User: The feature that catches my eye in this site is a phenylalanine in a loop crowded with prolines. The target is a DUF3088 domain-containing protein from the PVC group, possibly one domain of it, and the binder is a 72-residue minibinder.
Target sequence: MAARDQLFLLPPLFPDPRAGLGPYHCPECLQVEGLLAAFPFLRDRVEVRYVDFPRPRADVVALIGTENQSCPVLVFAGEPPAGFAAAGRAPSGRSFASGYAAIAAAFAAAHGTSLPHP
Starting binder sequence: NIPPMLSEEAYRRAERMDDREEFLRYMEAQIARFLAEQERAGNALGSRYYSDRSIRRMAESYWEEIQRRRRQ

Modelled complex:
């Protein structure tokens, strides 16, 4: 099976004991979940991976390093899609889209989904 | 309303535990009950989001914070 882009998200209910009793969610991760709900075919195009809130987020770090482990993040299997200009580049050479807006633009370019309204 | 992941009573009980493994088992049970209740309520999709490993990592985060506070 050809490698898919990997979408890393925090789950919608996680603890952060330093912040309080919780539970918490990451707002941008919920925005990306909204795209997955609106365009369910995306789950067949990308590998959705849930990571635990505490750092280091080892599976993300292994691909794009400690400086780029904020979620949500889309790690491209290869080069970024044509028409998508906002990719980050990790020291490993991997490209990624960090944050909801970049991910939404990458999905639009790669998969034809809608763009965030300006 | 979604309740706190741990009741105040459960958190205070856990704060008095000195054995790490006893702490983790207790907390894992509390977190698992909370997550199961959310799944039954339709608020979260079970294994899609959460695994036993994830629940252990959640429990460990409480242990780490409690140890941090004990050193203060």
């Amino acid at each position: 099976m050809a490698a898919r882009d990997q979408l890393f998200l925090l789950p919608p209910l996680f603890p952060d004991p330093r912040a309080g009793l919780g539970p918490y969610h990451c707002p941008e991760c919920l925005q990306v979940e909204g795209l997955l709900a609106a365009f369910p075919f995306l789950r067949d195009r990308v590998e959705v991976r849930y990571v635990d809130f505490p750092r280091p987020r080892a599976d993300v770090v292994a691909l794009i390093g400690t400086e780029n482990q904020s979620c949500p993040v889309l790690v491209f299997a290869g080069e970024p899609p044509a028409g998508f200009a906002a990719a980050g580049r990790a020291p490993s050479g991997r490209s990624f889209a960090s944050g909801y807006a970049a991910i939404a633009a990458a999905f639009a370019a790669a998969h034809g989904t809608s763009l965030p309204h300006p | 309303n979604i309740p706190p992941m741990l009741s105040e009573e459960a958190y205070r009980r856990a704060e008095r535990m000195d054995d790490r493994e006893e702490f983790l088992r207790y907390m894992e049970a509390q977190i698992a009950r909370f997550l199961a209740e959310q799944e039954r309520a339709g608020n979260a999709l079970g294994s899609r989001y959460y695994s036993d490993r994830s629940i252990r990592r959640m429990a460990e985060s409480y242990w780490e914070e409690i140890q941090r506070r004990r050193r203060q």
How does the binder meet that loop?

Model: The target's Phe14 sits between Leu13 and Pro15, and the binder's Met5 touches it. Binder Tyr49, Tyr50, Met58 and Tyr62 cover much of the rest, from target Pro11 to Pro17, while binder Glu65 faces target Arg18. Everything here, structures and binding outcomes alike, is computed rather than measured, and may be wrong. The starting sequence is the first parent sequence.

User: Take Glu65, on the binder's fourth helix. What does arginine in place of Glu65 do?

Model: It is predicted to bind worse, so the parent sequence stays. Glu65 touches target Pro17 and forms a salt bridge with target Arg18. The model can't place Arg65 reliably. A likely reason is charge: the replacement removes the negative partner of Arg18 and puts a positive one there.

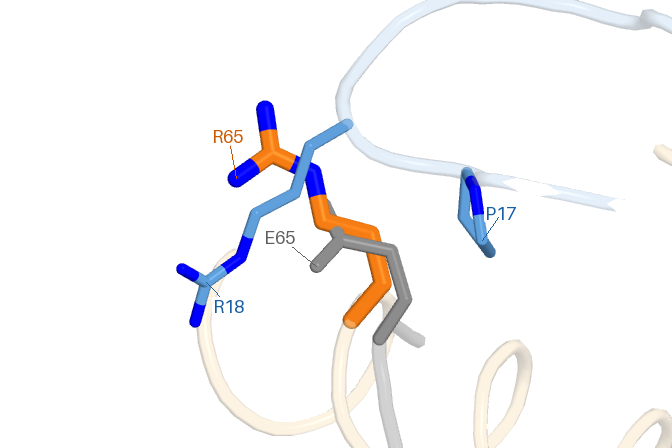
Arginine in place of binder Glu65, beside target Pro17 and Arg18, with the old side chain in gray, the new one in orange and the target in blue. Each close-up shows one of several predicted models, with close polar atoms joined by dashes; some don't hold up in repeat predictions, and the text doesn't count them.

User: Now a design with three replacements: threonine in place of Pro4, valine in place of Met5, and glutamate in place of Arg68.

Model: This one comes out behind in the prediction, and the parent sequence is unchanged. Pro4 only grazes target Leu21, Gly22 and Pro23, Met5 covers target Phe14 and Pro15, and Arg68 lies against target Arg18 despite the matching charge. None of the new side chains has a dependable position. Valine's smaller size may cost contact at Phe14, but the three effects can't be separated.

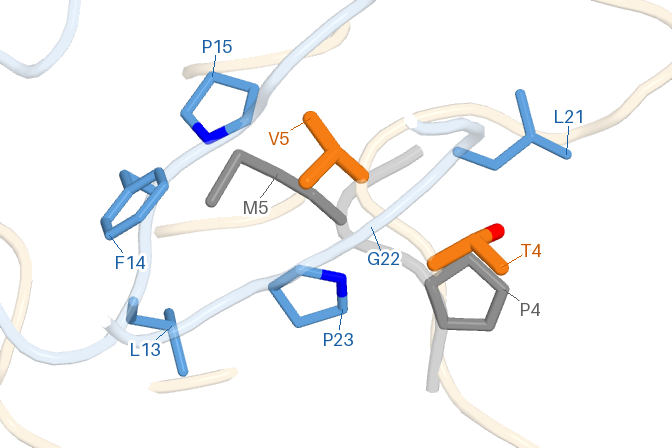
Valine in place of binder Met5 and threonine in place of binder Pro4, near target Phe14, Pro15 and Leu21.

User: What about threonine in place of Ile2, in the binder's first loop, together with threonine in place of Met58, on helix 4?

Model: Predicted binding is weaker, and neither change is kept. Ile2 rests on target Pro23 and Met58 on target Pro15. Both threonines are smaller and more polar, which probably suits these greasy contacts less well. Their positions are uncertain, and the pair doesn't show which replacement matters.

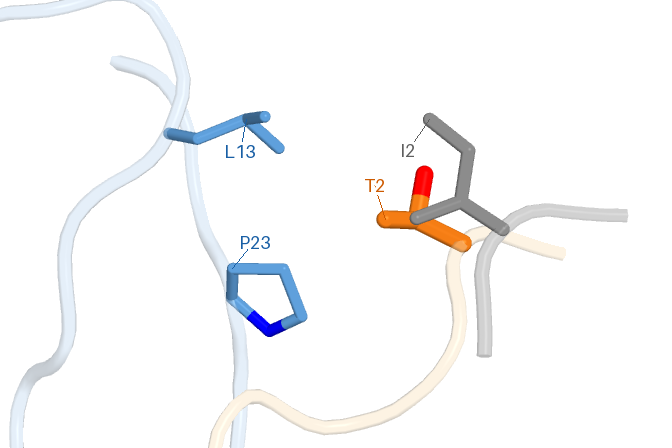
Threonine in place of binder Ile2, near target Leu13 and Pro23.

User: Stay at that helix position, then: tyrosine in place of Met58, alone.

Model: This design is predicted to bind better, and it becomes the parent sequence. Met58 touches only target Pro15, whereas Tyr58 reaches target Phe14, Pro15 and Pro54. The larger aromatic side chain probably gains by covering more of this proline-rich surface.

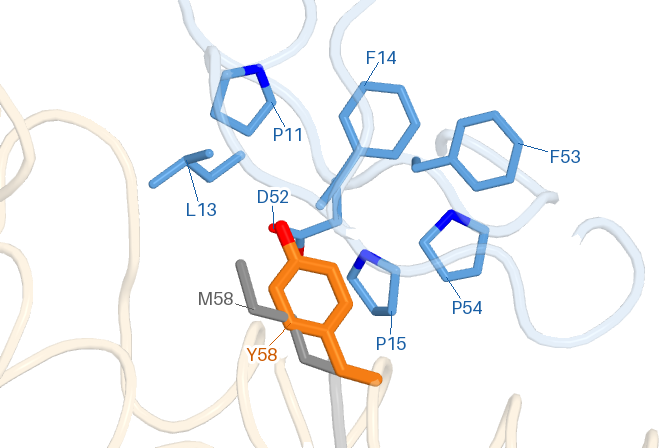
Tyrosine in place of binder Met58, among target Phe14, Pro15 and Pro54.

User: Next, phenylalanine in place of Tyr49, on helix 3. That only removes a hydroxyl.

Model: Even so, it is predicted to be damaging, and Tyr49 stays. Both side chains touch target Pro11, Pro12 and Tyr50, so the listed contacts don't explain the result. The lost hydroxyl may matter through its polarity, though no hydrogen bond is seen for it.

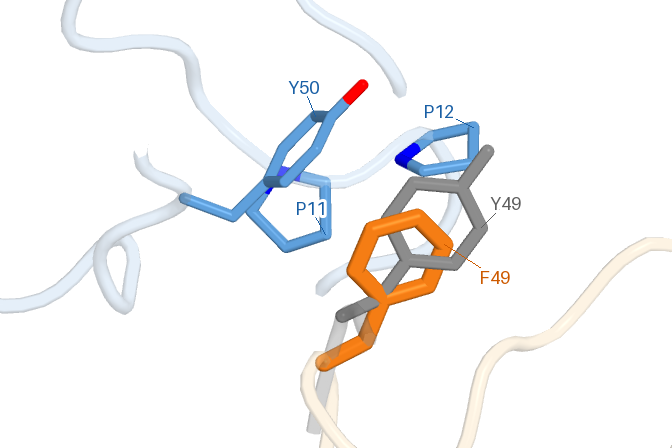
Phenylalanine in place of binder Tyr49, against target Pro11, Pro12 and Tyr50.

User: Three helix 4 positions change together here: lysine in place of Arg57, glutamate in place of Tyr62, and lysine in place of Glu65.

Model: Predicted binding is much weaker, so the parent sequence stands. Arg57 hydrogen-bonds to the backbone of target Pro54 and Pro56, Tyr62 covers target Pro15 and Pro17, and Glu65 sits by target Pro17 and Arg18. The model is unsure of all three new side chains. Losing an aromatic at 62 and reversing the charge at 65 could both hurt, but the design can't divide the blame.

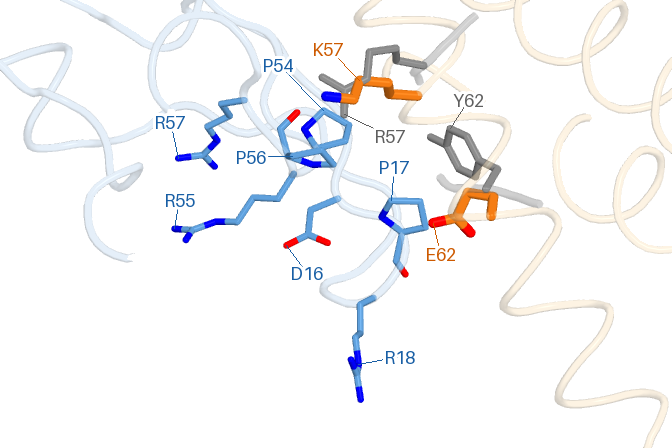
Lysine in place of binder Arg57 and glutamate in place of binder Tyr62, laid onto the earlier design's pose near target Pro17, Arg18 and Pro54.

User: And a gentler change at 62: tryptophan in place of Tyr62?

Model: This is predicted to be tolerated, with binding about the same, and the parent sequence keeps its tyrosine. Tyr62 touches target Pro15 and Pro17; Trp62 keeps Pro17 but trades Pro15 for target Leu21. Another large aromatic probably serves well enough here.

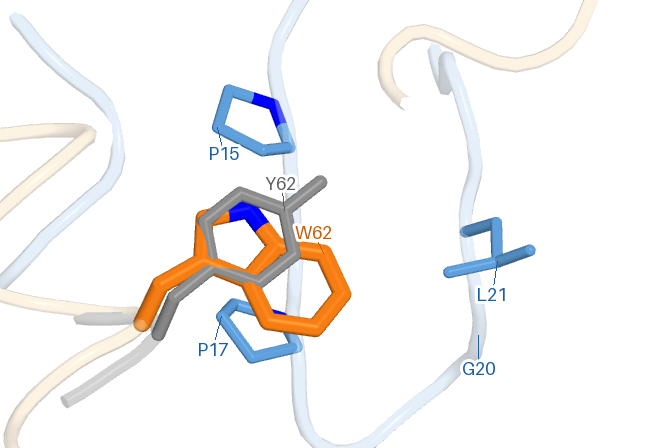
Tryptophan in place of binder Tyr62, near target Pro15, Pro17 and Leu21.

User: This design combines phenylalanine in place of Met5, leucine in place of Tyr50, and leucine in place of Ser61.

Model: It falls far behind in the prediction, and nothing is carried forward. Phe5 adds target Leu13 and Pro23 to Met5's contacts with Phe14 and Pro15, and Leu61 also touches more of the target than Ser61 does. Leu50, however, loses Tyr50's contacts with target Pro11 and Leu13 and its hydrogen bond to the backbone of Leu13. That loss may outweigh the gains, although the changes aren't tested separately.

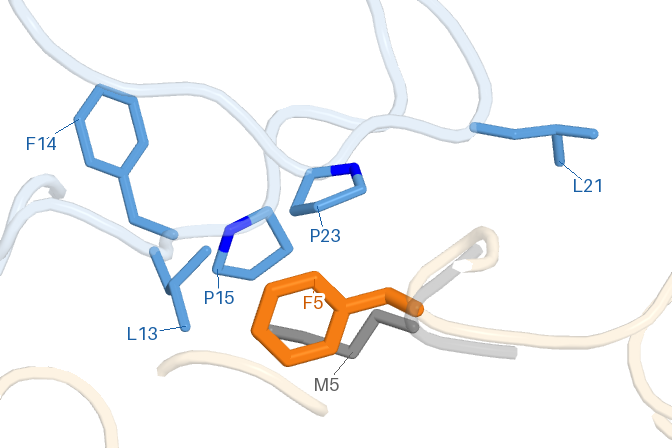
Phenylalanine in place of binder Met5, close to target Leu13, Phe14, Pro15 and Pro23.

User: Suppose the binder carries valine in place of Pro4, alanine in place of Glu8, and methionine in place of Glu65.

Model: It is predicted to bind far worse, and the parent sequence remains. Pro4 and Glu8 both lie near target Leu21, Glu8 only marginally, while Glu65 meets target Pro17 and Arg18. Methionine has no charge to offer Arg18, a plausible contributor, but the new positions are uncertain and the three changes come as a package.

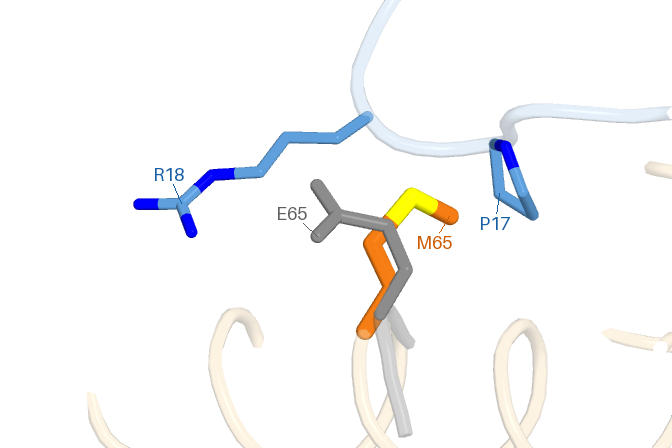
Methionine in place of binder Glu65, laid onto the earlier design's pose beside target Pro17 and Arg18.

User: Back to the loop after helix 3, with a single change: glutamate in place of Tyr50.

Model: Predicted to be severely damaging, this replacement is dropped. Tyr50 lies on target Pro11 and Leu13 and hydrogen-bonds to the backbone of Leu13. Glu50 has no reliable placement. It probably fails because a charged, non-aromatic side chain is a poor substitute beside proline and leucine.

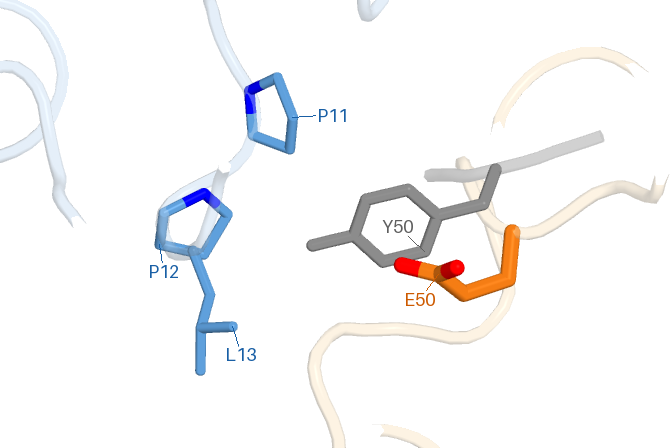
Glutamate in place of binder Tyr50, near target Pro11, Pro12 and Leu13.

User: What happens with isoleucine in place of Met5, tryptophan in place of Tyr49, and valine in place of Tyr58?

Model: The design comes out far behind the parent sequence, which is retained. Met5 touches target Phe14 and Pro15, Tyr49 touches target Pro11, Pro12 and Tyr50, and Tyr58 spans target Phe14, Pro15 and Pro54. The model settles on no firm position for any replacement. Valine's small size may forfeit Tyr58's reach, but the other two changes could contribute as well.

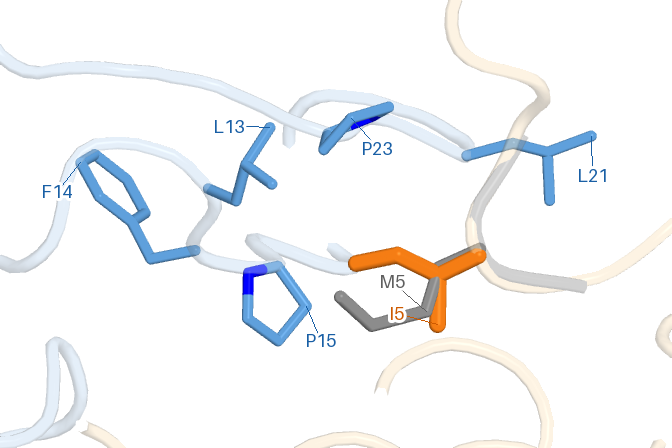
Isoleucine in place of binder Met5, near target Leu13, Phe14 and Pro15.

User: Then alanine in place of Arg16, tryptophan in place of Phe34, and methionine in place of Tyr58, on helices 1, 2 and 4.

Model: Predicted binding is much weaker, and all three are set aside. Arg16 has no steady contact with the target, Phe34 touches target Pro23, and Tyr58 covers Phe14, Pro15 and Pro54. Met58 restores the starting residue, so losing the aromatic probably explains part of the drop. The contributions of the other two remain unknown, as do the new side chains' positions.

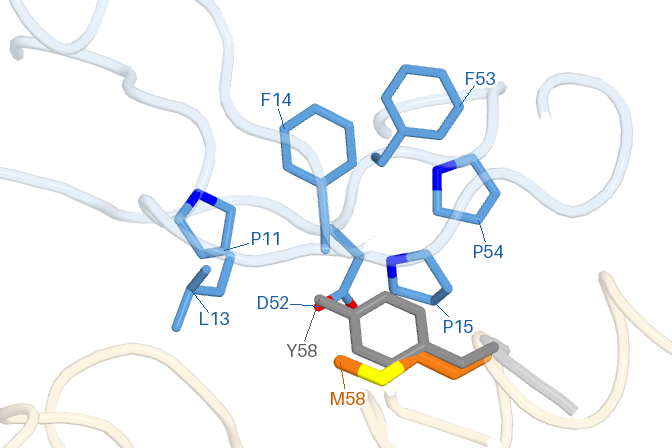
Methionine in place of binder Tyr58, by target Phe14, Pro15 and Pro54.

User: A single change at the start of helix 4: alanine in place of Arg53.

Model: Predicted binding is essentially unchanged, and the parent sequence keeps Arg53. That arginine makes only slight contact with target Asp52, and Ala53 makes none that lasts. With so little contact to lose, a neutral result is unsurprising.

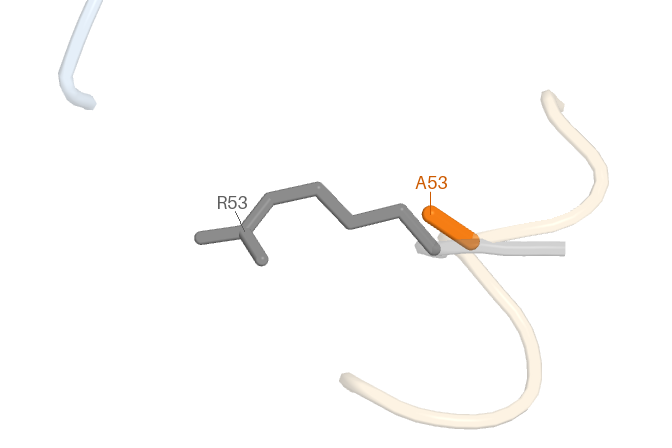
Alanine in place of binder Arg53, with no target residue close enough to be drawn.

User: Now proline in place of Ala44, histidine in place of Ser51, and phenylalanine in place of Ile66.

Model: This design comes out ahead in the prediction, so all three replacements join the parent sequence. His51 hydrogen-bonds to the backbone of target Tyr50, where Ser51 had no steady contact. Pro44 and Phe66 have none either. Elsewhere, Tyr58 gains a hydrogen bond to the backbone of target Phe53, Ile2 and Phe34 let go of target Pro23, and Met5 leaves Phe14. The histidine's polar contact may help, but no single change can claim the gain.

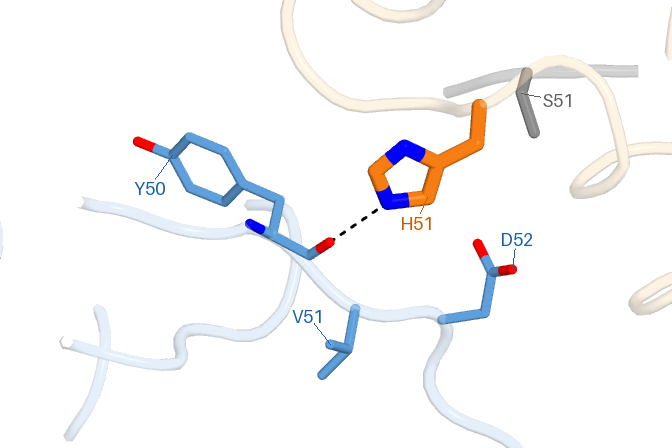
Histidine in place of binder Ser51, near target Tyr50, Val51 and Asp52.

User: Against that new parent sequence, try tyrosine in place of Phe34, threonine in place of His51, and methionine in place of Tyr58.

Model: The combination is predicted to bind worse, and the parent sequence holds. Tyr34 has only a light touch on target Leu13 and Pro23, Thr51 loses the hydrogen bond to target Tyr50, and Met58 keeps only Pro15 of Tyr58's contacts. Binder Arg57 picks up some contacts, evidently not enough to compensate. Losing the larger aromatic at 58 is one likely cause among three candidates.

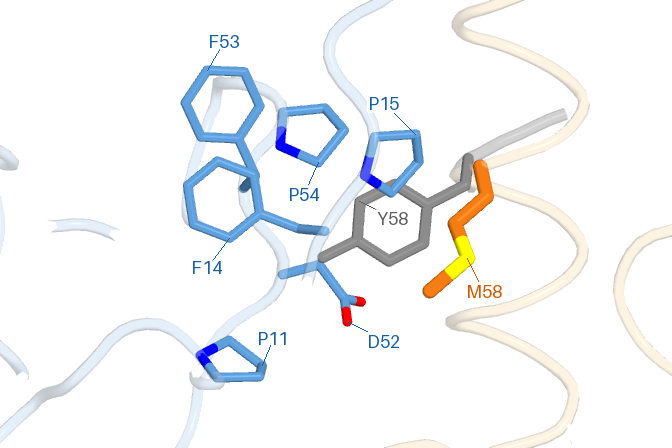
Methionine in place of binder Tyr58, among target Phe14, Pro15, Phe53 and Pro54.

User: And threonine in place of Ile2 again, this time with valine in place of Ile55 on helix 4?

Model: Predicted binding is stronger, and both replacements enter the parent sequence. Ile2 touches target Leu13; Thr2 has no steady contact, and residue 55 has none before or after. The contacts therefore don't explain the gain, and the two changes aren't separated.

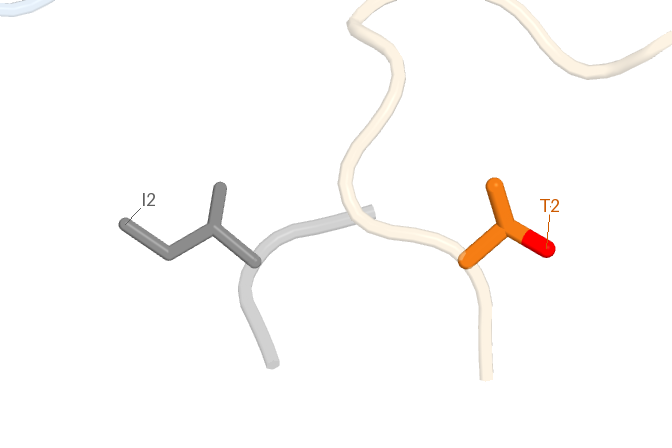
Threonine in place of binder Ile2, with the old binder laid onto the new pose and no target residue close enough to be drawn.

User: Which design is best overall, and what does it carry?

Model: It is the current parent sequence, predicted to bind far better than the starting one. It carries Thr2, Pro44, His51, Val55, Tyr58 and Phe66.
Best design: NTPPMLSEEAYRRAERMDDREEFLRYMEAQIARFLAEQERAGNPLGSRYYHDRSVRRYAESYWEEFQRRRRQ

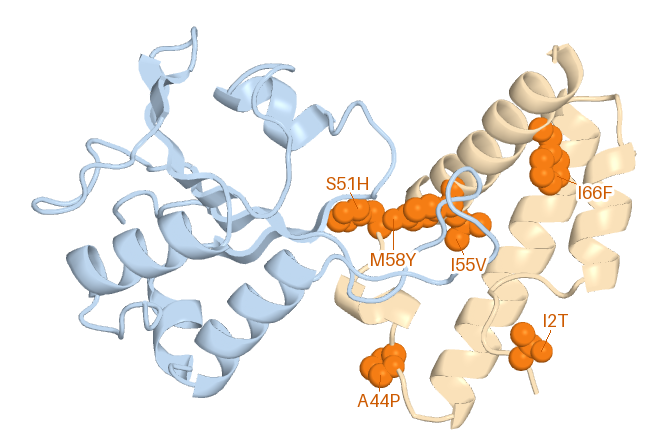
The whole complex, with the target in pale blue, the binder in pale orange, and side chains that differ from the start as orange spheres.

User: So what does this target want from a binder?

Model: The predictions favor aromatic side chains along the target's proline-rich loop. Tyr58 has the clearest support: it beats methionine alone, and every design that replaces it with something smaller falls behind. Tyr50 also looks important, since glutamate alone is very damaging and leucine fails within a group. At 49, tyrosine is favored over phenylalanine, so an aromatic ring alone isn't enough; tryptophan there is tested only in a losing group. At 62, tyrosine and tryptophan look interchangeable, while glutamate appears only in a group that fails.

Opposite target Arg18, the predictions favor an acid at 65. Arginine alone is worse, and lysine and methionine both sit in losing groups. That doesn't mean every nearby positive charge should go: Arg68 remains in the best design, and the group replacing it with glutamate loses.

Other lessons are looser. A polar side chain at 51 that can reach the backbone of target Tyr50 is worth trying, though histidine's benefit isn't isolated. Met5 and Phe34 are best left alone for now, as their replacements appear only in losing groups. Position 2 needs no greasy contact in the best design, and Arg53 seems dispensable. Above all, the predictions advise against giving up the aromatics at 50 and 58 or the negative charge at 65, and against judging a replacement by its number of contacts alone.